# A nanobody against fluoroacetyl-CoA thioesterase

The nanobody covers a patch of bacterial fluoroacetyl-CoA thioesterase where exposed strands run beside a helix, presenting backbone edges, nonpolar side chains and positive charges. The structures and binding effects described here all come from computation rather than experiment.

Target sequence: MKEVPADLQEELTIATTPEMGTTHLGPGRSFYSTPSLVGHIEALCLRMLSRFLDEGENSVGYRVEVKHLAPTPIGQRVTIRGRLVEADGRRFVFTVEAYNEGGVKIAEGLHERRVIDVSRFVERAASPR

Starting nanobody: QVQLVESGGGLVQPGGSLRLSCAASGFTISDKQISWVRQAPGEGFEWVSSINKGGRITDGDSAKGRFTTSRDDAKNTLYLQMSNLQPEDTGVYYCATTEIQGKYRLIFSWGQGTQVTVSS

Computed backbone of the complex, before any changes:
């Protein structure tokens, strides 16, 4: 893998669509779901590392610690920000934050990823131990 | 600085046609995936179509058979040709630099949008 900058940070926007919304709160009451938020956080951090990977490498999620602090109605935009805060060999830890259109912080937390050799990772996962 | 400016919206009758334009500046439009995204009033966003770096177009369900996405690299401009427009096509149409990772659709830059209104 290539050297990852110590000050790596990125931002993206999610245009919330109906399929990203909660379904258990009744008609007309769909909010950006925690599973969607977690998935988008992982997508951001995976992308942040992707430019620094060699052929045959990827990253896998190791830890997600996220508080979903406030609701966001479907149809609002969500901004997600990630910042690299720890890099140790193949271990990378990001702080993450998310905001809705009102500027309300809707999430904060950490995401840890590990860079792996895909062939070895798949082989190990197929073994009993 | 990346900029995207949409234009070509307006009021049309049902069955009508419009061509939307998205003028890009601060980057070469063929170096990024560019998408059309729309939002009707009070509704969630809807992905309309995308064109990748290689020029491959992926249409959303609402676009199939009625909308054609194209890119003019010389003019650094993306187009959306819309035909047989219906009232449910009413909304603000945005042009965005995007990335699609499996089911995740990520936006990095987008414009202010252009209003399309389909009304009898």
């Amino acid at each position: 893998m290539k050297e990852v900058p110590a000050d790596l940070q990125e931002e993206l926007t999610i245009a919330t669509t109906p399929e990203m919304g909660t379904t258990h709160l009744g008609p007309g009451r769909s909010f950006y779901s925690t599973p969607s938020l977690v998935g988008h956080i992982e997508a951001l951090c995976l992308r942040m590392l992707s430019r620094f990977l060699d052929e045959g490498e990827n990253s896998v999620g190791y830890r997600v610690e996220v508080k979903h602090l406030a609701p966001t109605p479907i149809g609002q935009r969500v901004t997600i920000r990630g910042r690299l805060v720890e890099a140790d060999g193949r271990r990378f830890v990001f702080t993450v934050e998310a905001y809705n259109e009102g500027g309300v912080k809707i999430a904060e937390g950490l995401h840890e990823r590990r860079v792996i050799d895909v062939s070895r990772f798949v082989e190990r996962a197929a073994s009993p131990r | 600085q990346v900029q995207l400016v949409e234009s070509g919206g307006g009021l049309v009758q049902p069955g009508g046609s419009l061509r939307l334009s998205c003028a890009a500046s601060g980057f070469t439009i063929s170096d990024k995936q560019i998408s059309w995204v729309r939002q009707a009033p009070g509704e969630g966003f809807e992905w309309v179509s995308s064109i990748n770096k290689g020029g491959r177009i992926t249409d959303g369900d609402s676009a199939k058979g009625r909308f054609t996405t194209s890119r003019d690299d010389a003019k650094n401009t993306l187009y959306l040709q819309m035909s047989n427009l219906q009232p449910e096509d009413t909304g603000v149409y945005y042009c965005a630099t995007t990335e699609i990772q499996g089911k995740y659709r990520l936006i990095f830059s987008w414009g202010q949008g252009t209003q399309v209104t389909v009304s009898s």

Residues are numbered sequentially along each chain, without an antibody numbering scheme. At the start, the binder's CDR3 loop reaches the target's helix at G39, H40, A43 and R47 and the adjacent strand at L12 and T13. The binder's framework residues Q39, F45, Y94 and W110 meet the strands around A15 and R77. Each mutant is built on the best design so far, called the template, and compared with it.

## CDR3 along the helix

What happens when the binder takes Y104W and R105K together? Y104 lies against the target's G39, H40 and A43, while R105 only grazes I14. The mutant ranks far worse, and no reliable complex emerges. Tryptophan may be too bulky for the tyrosine's place, but its effect cannot be separated from that of the lysine.

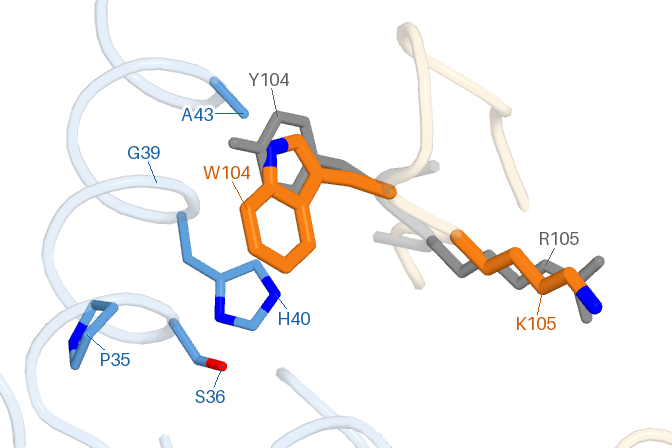
Y104W and R105K near the target's G39, H40 and A43, with old side chains in gray, new ones in orange and target residues in blue. The close-ups each come from a single predicted structure, whose polar contacts are dashed; the text goes by what most predictions agree on, which may be fewer bonds.

What does Y104F do on its own? It removes just the hydroxyl from the binder's ring over G39, H40 and A43. This mutant is predicted to bind more weakly. Phenylalanine still touches G39 and H40 but no longer A43, so the hydroxyl may help seat the ring, although no hydrogen bond from it is seen.

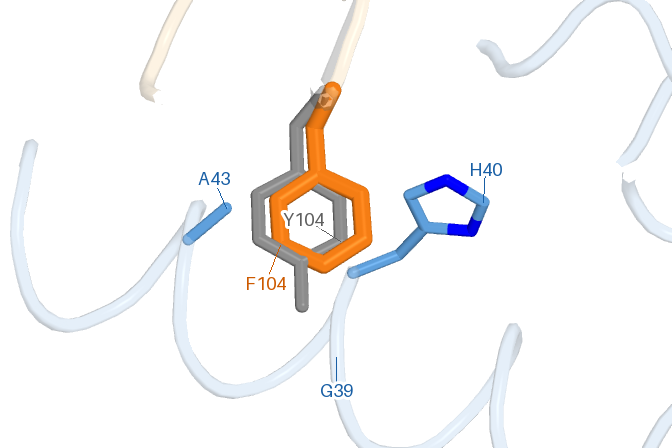
Y104F beside the target's G39, H40 and A43.

How does the binder respond to E99L? E99 rests against the target's R47 and forms a salt bridge with it. The change is computed to be strongly unfavorable. With no dependable placement of the binder, it is unclear whether the lost charge or the shape of leucine is responsible.

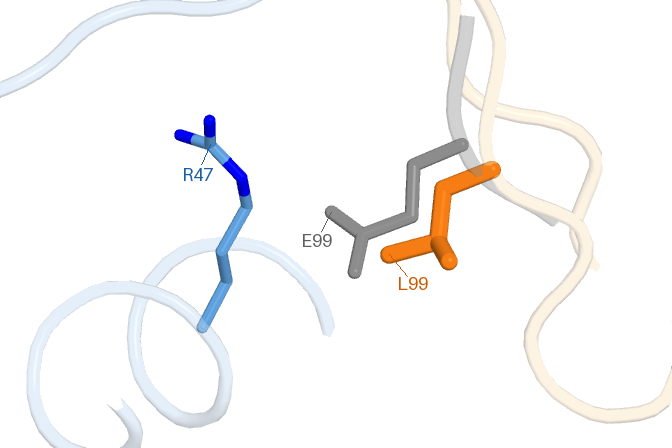
E99L beside the target's R47.

What follows from Y104L? An aliphatic side chain replaces the binder's ring on G39, H40 and A43. The mutant ranks far worse and has no well-defined binding position. Glycine and alanine leave a helix surface shallow, and a flat ring probably covers it better than a forked side chain. The starting design remains the template.

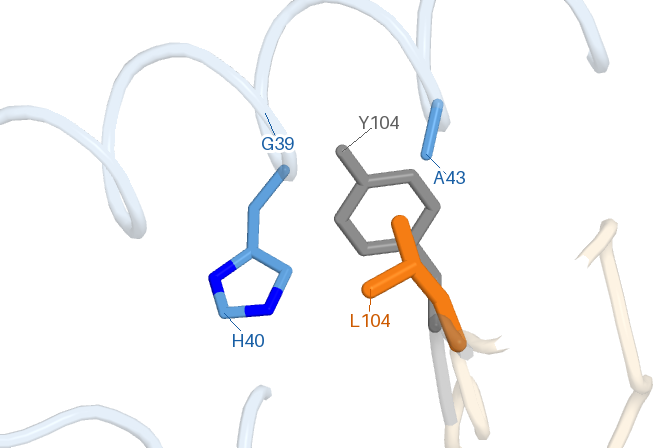
Y104L beside the target's G39, H40 and A43.

## The surface around L12, A43 and R47

How do E99I and F108G fare as a pair? The binder's E99 makes the salt bridge to R47, and its F108 sits against L12 and R47. Together the changes are predicted to strengthen binding, and the mutant becomes the template.

I99 now lies on both L12 and R47, G108 only brushes L12, and the binder's L106 gains contact with I14. Removing the ring may let isoleucine take over its patch, including the nonpolar stem of the arginine. Neither change can be credited alone, but the salt bridge is dispensable in this combination.

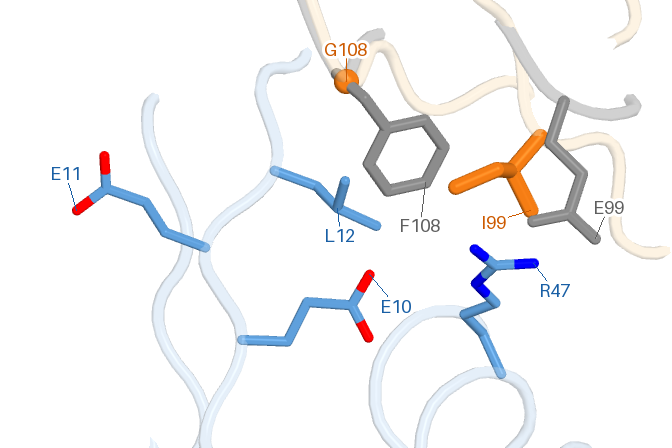
E99I and F108G near the target's L12 and R47.

What is the effect of Y104N with G108L? The binder's Y104 covers G39, H40 and A43, while G108 scarcely reaches L12. The mutant is predicted to bind much more weakly.

N104 hydrogen-bonds to H40 and touches A43 but leaves G39 uncovered, and the binder's Q101 gains a hydrogen bond to the A43 backbone. L108 settles on L12, while I99 loses L12 and L106 loses I14. The new polar contacts apparently fail to offset the missing ring, possible crowding at 108, or both.

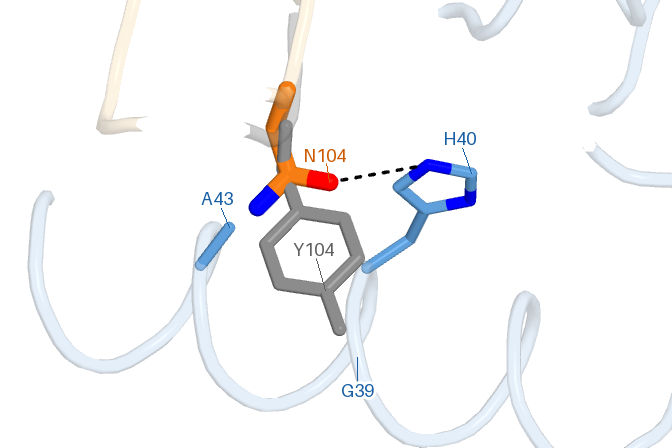
Y104N beside the target's G39, H40 and A43.

Where does Q101I leave the design? The binder's Q101 touches the target's A43. The change is computed to be favorable and is carried forward. Isoleucine keeps A43 and adds L46 and R47, suggesting that the hydrocarbon surface along this turn of the helix suits a nonpolar side chain better than an amide.

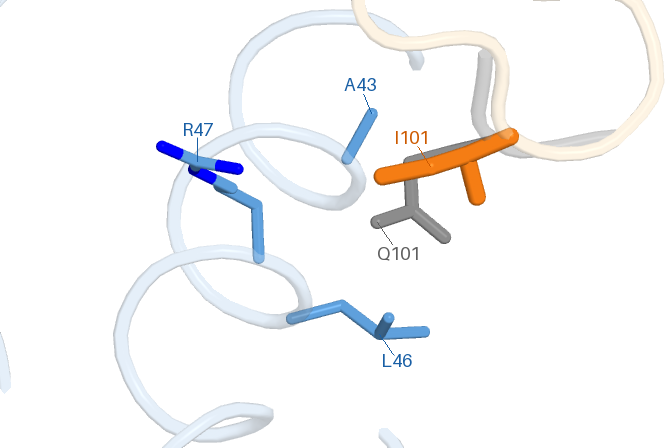
Q101I beside the target's A43, L46 and R47.

## CDR3 between strand and helix

What comes of L106I? In the template, the binder's L106 spans L12 and I14 on the strand and H40 and A43 on the helix. The mutant ranks far worse. I106 retains only the strand contacts, and the binder's I99 and I107 stop packing against L12 and T13, respectively. Isoleucine has leucine's atoms but branches closer to the backbone, which probably keeps it from spanning the gap and disturbs its neighbors.

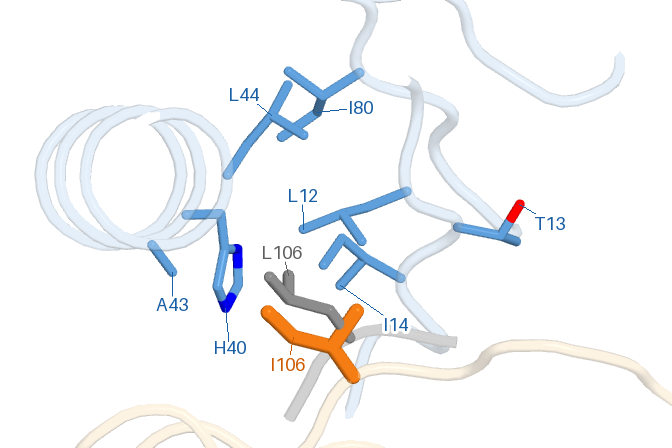
L106I among the target's L12, I14, H40 and A43.

How does the combination of Y104I and R105V compare? The binder's Y104 sits on G39, H40 and A43, and R105 lightly touches T13, I14 and H40. The pair is predicted to weaken binding greatly, and no convincing complex forms in the model. This fits a need for the ring at 104, though the valine may contribute.

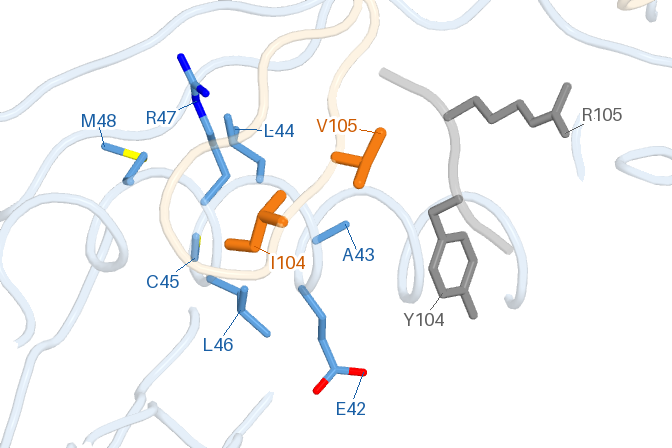
Y104I and R105V, overlaid on the earlier design's pose, near the target's A43, L44, L46 and R47.

What difference does I100R make? The binder's I100 has no consistent contact with the target. The mutant ranks about the same, so the template is retained. Arginine finds no lasting partner either, which probably explains why so different a side chain matters so little.

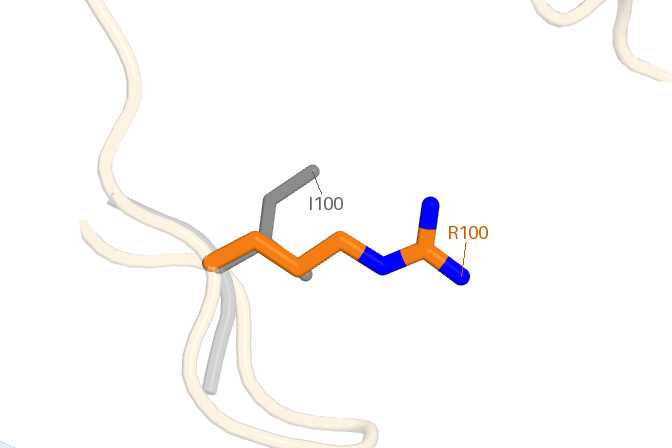
I100R, with no target residue near enough to be shown.

What happens with I99K and L106R? The binder's I99 lies on L12 and R47, and L106 on L12, I14, H40 and A43. These changes are computed to be highly unfavorable, leaving the binder's position uncertain. Lysine could be repelled by R47, and arginine would bring a charge into a largely nonpolar site. Either or both could account for the result.

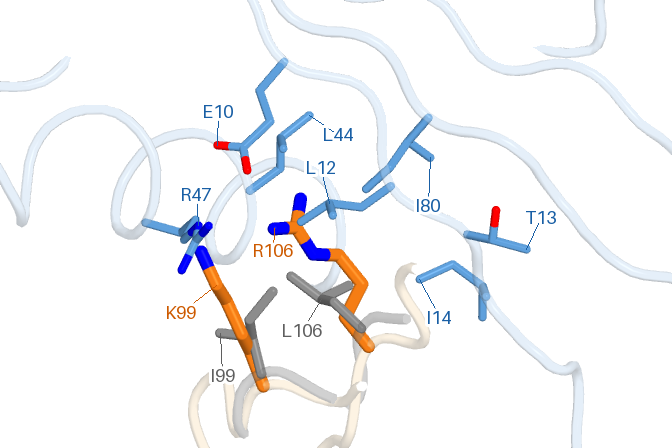
L106R and I99K, overlaid on the earlier design's pose, near the target's L12, I14, L44 and R47.

## The A43–L46 patch and the neighboring strand

What do I101V and I107V do together? The binder's I101 contacts A43, L46 and R47, while I107 rests on T13 and shares a backbone hydrogen bond with it. The mutant is predicted to bind more tightly and becomes the template.

V101 keeps A43 and L46, and V107 keeps the backbone bond without packing on T13. The binder's W110 gains a hydrogen bond to T13, while L106 loses H40. The smaller side chains may let the loop settle differently, but the contacts do not clearly explain the gain or assign it to either valine.

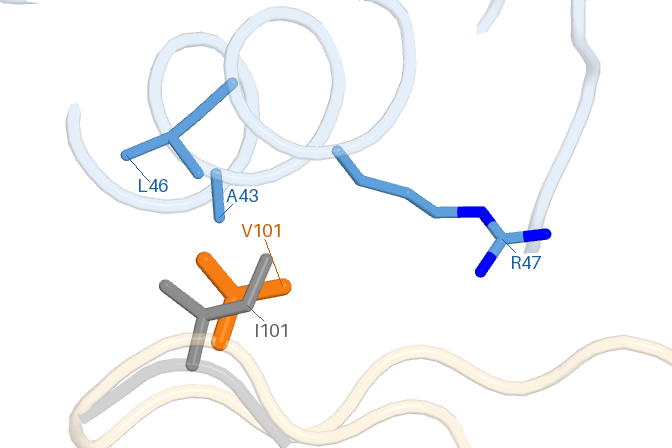
I101V beside the target's A43, L46 and R47.

How does the template respond to V101L with L106W? The binder's V101 touches A43 and L46, and L106 touches L12, I14 and A43. The mutant ranks far worse.

L101 trades L46 for R47. W106 keeps L12 and I14, gives up A43, and reaches H40, L44 and I80. V107 packs on T13, but I99 loses L12 and W110 loses its hydrogen bond to T13. The added bulk at one or both positions may displace the rest of the loop, so touching more of the target need not mean a better fit.

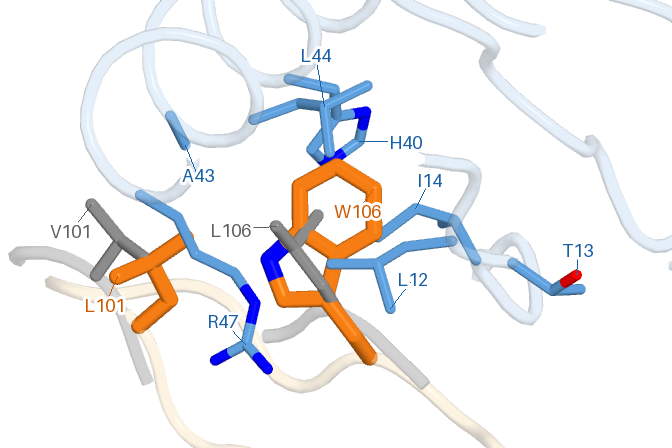
L106W and V101L near the target's L12, I14, H40, A43, L44 and R47.

What results from V101Q? This restores the original glutamine where the binder's valine meets A43 and L46. The change is predicted to weaken binding. Glutamine touches the same residues, and V107 gains packing on T13, so the contacts alone do not explain the drop. As with Q101I, a nonpolar side chain seems the better chemical match.

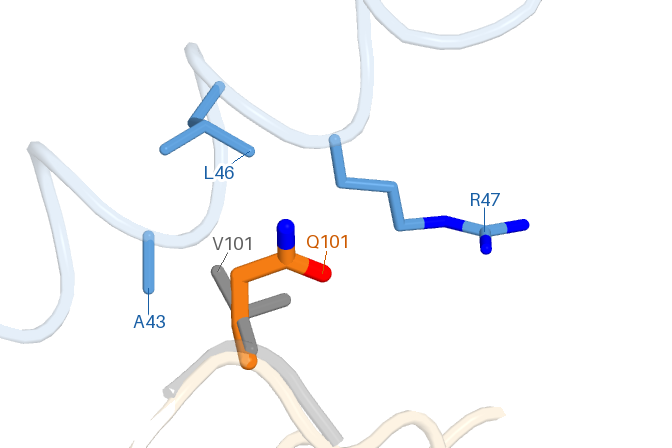
V101Q beside the target's A43, L46 and R47.

What about I99L with L106R? The binder's I99 covers L12 and R47, while L106 lies on L12, I14 and A43. The mutant is predicted to bind far more weakly, with no trustworthy arrangement of the complex. Both substitutions have appeared in other poorly ranked mutants, so leucine's shape at 99 and arginine's charge at 106 are each plausible causes.

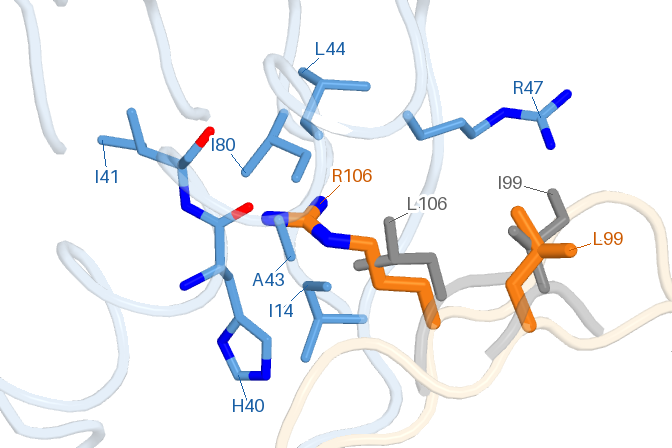
L106R and I99L, overlaid on the earlier design's pose, near the target's I14, H40, A43, L44 and R47.

## The whole interface

The best design differs from the start by E99I, Q101V, I107V and F108G. It ranks far better than the starting nanobody, and its interface is predicted with confidence.

Final nanobody: QVQLVESGGGLVQPGGSLRLSCAASGFTISDKQISWVRQAPGEGFEWVSSINKGGRITDGDSAKGRFTTSRDDAKNTLYLQMSNLQPEDTGVYYCATTIIVGKYRLVGSWGQGTQVTVSS

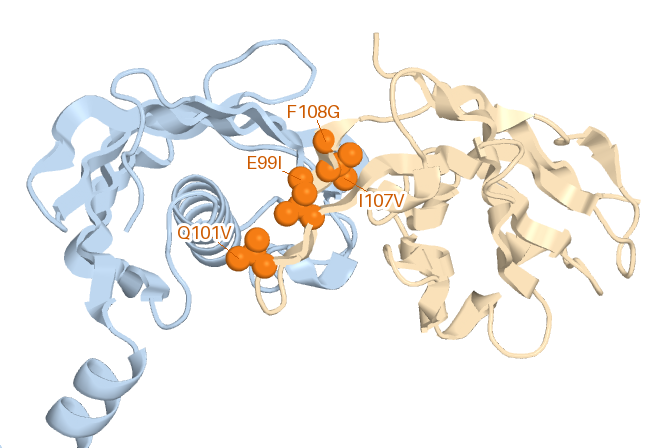
The final complex, with the target in pale blue, the binder in pale orange and side chains that differ from the start as orange spheres.

For this target, the predictions favor closely fitted, mostly nonpolar CDR3 side chains. The binder's position 104 is best served by tyrosine over G39, H40 and A43, and position 106 by leucine between L12, I14 and A43. Position 101 suits valine or isoleucine on A43 and L46. Isoleucine at 99 covers L12 and R47 when paired with glycine at 108, whereas position 100 accepts either isoleucine or arginine.

Hydrogen bonds complete the modelled interface. The backbones of the binder's V107 and F45 pair with T13 and T16, its Q39 bonds to the G75 backbone, and its W110 bonds to T13. F45 and W110 also cover A15 and R77, although these framework positions are never varied.

The predictions argue against replacing Y104 or L106, even with close relatives, and against glutamine at 101. They also disfavor leucine at 99 and, with less certainty because the changes come in pairs, positive charge at 99 or 106 and extra bulk at 106 or 108.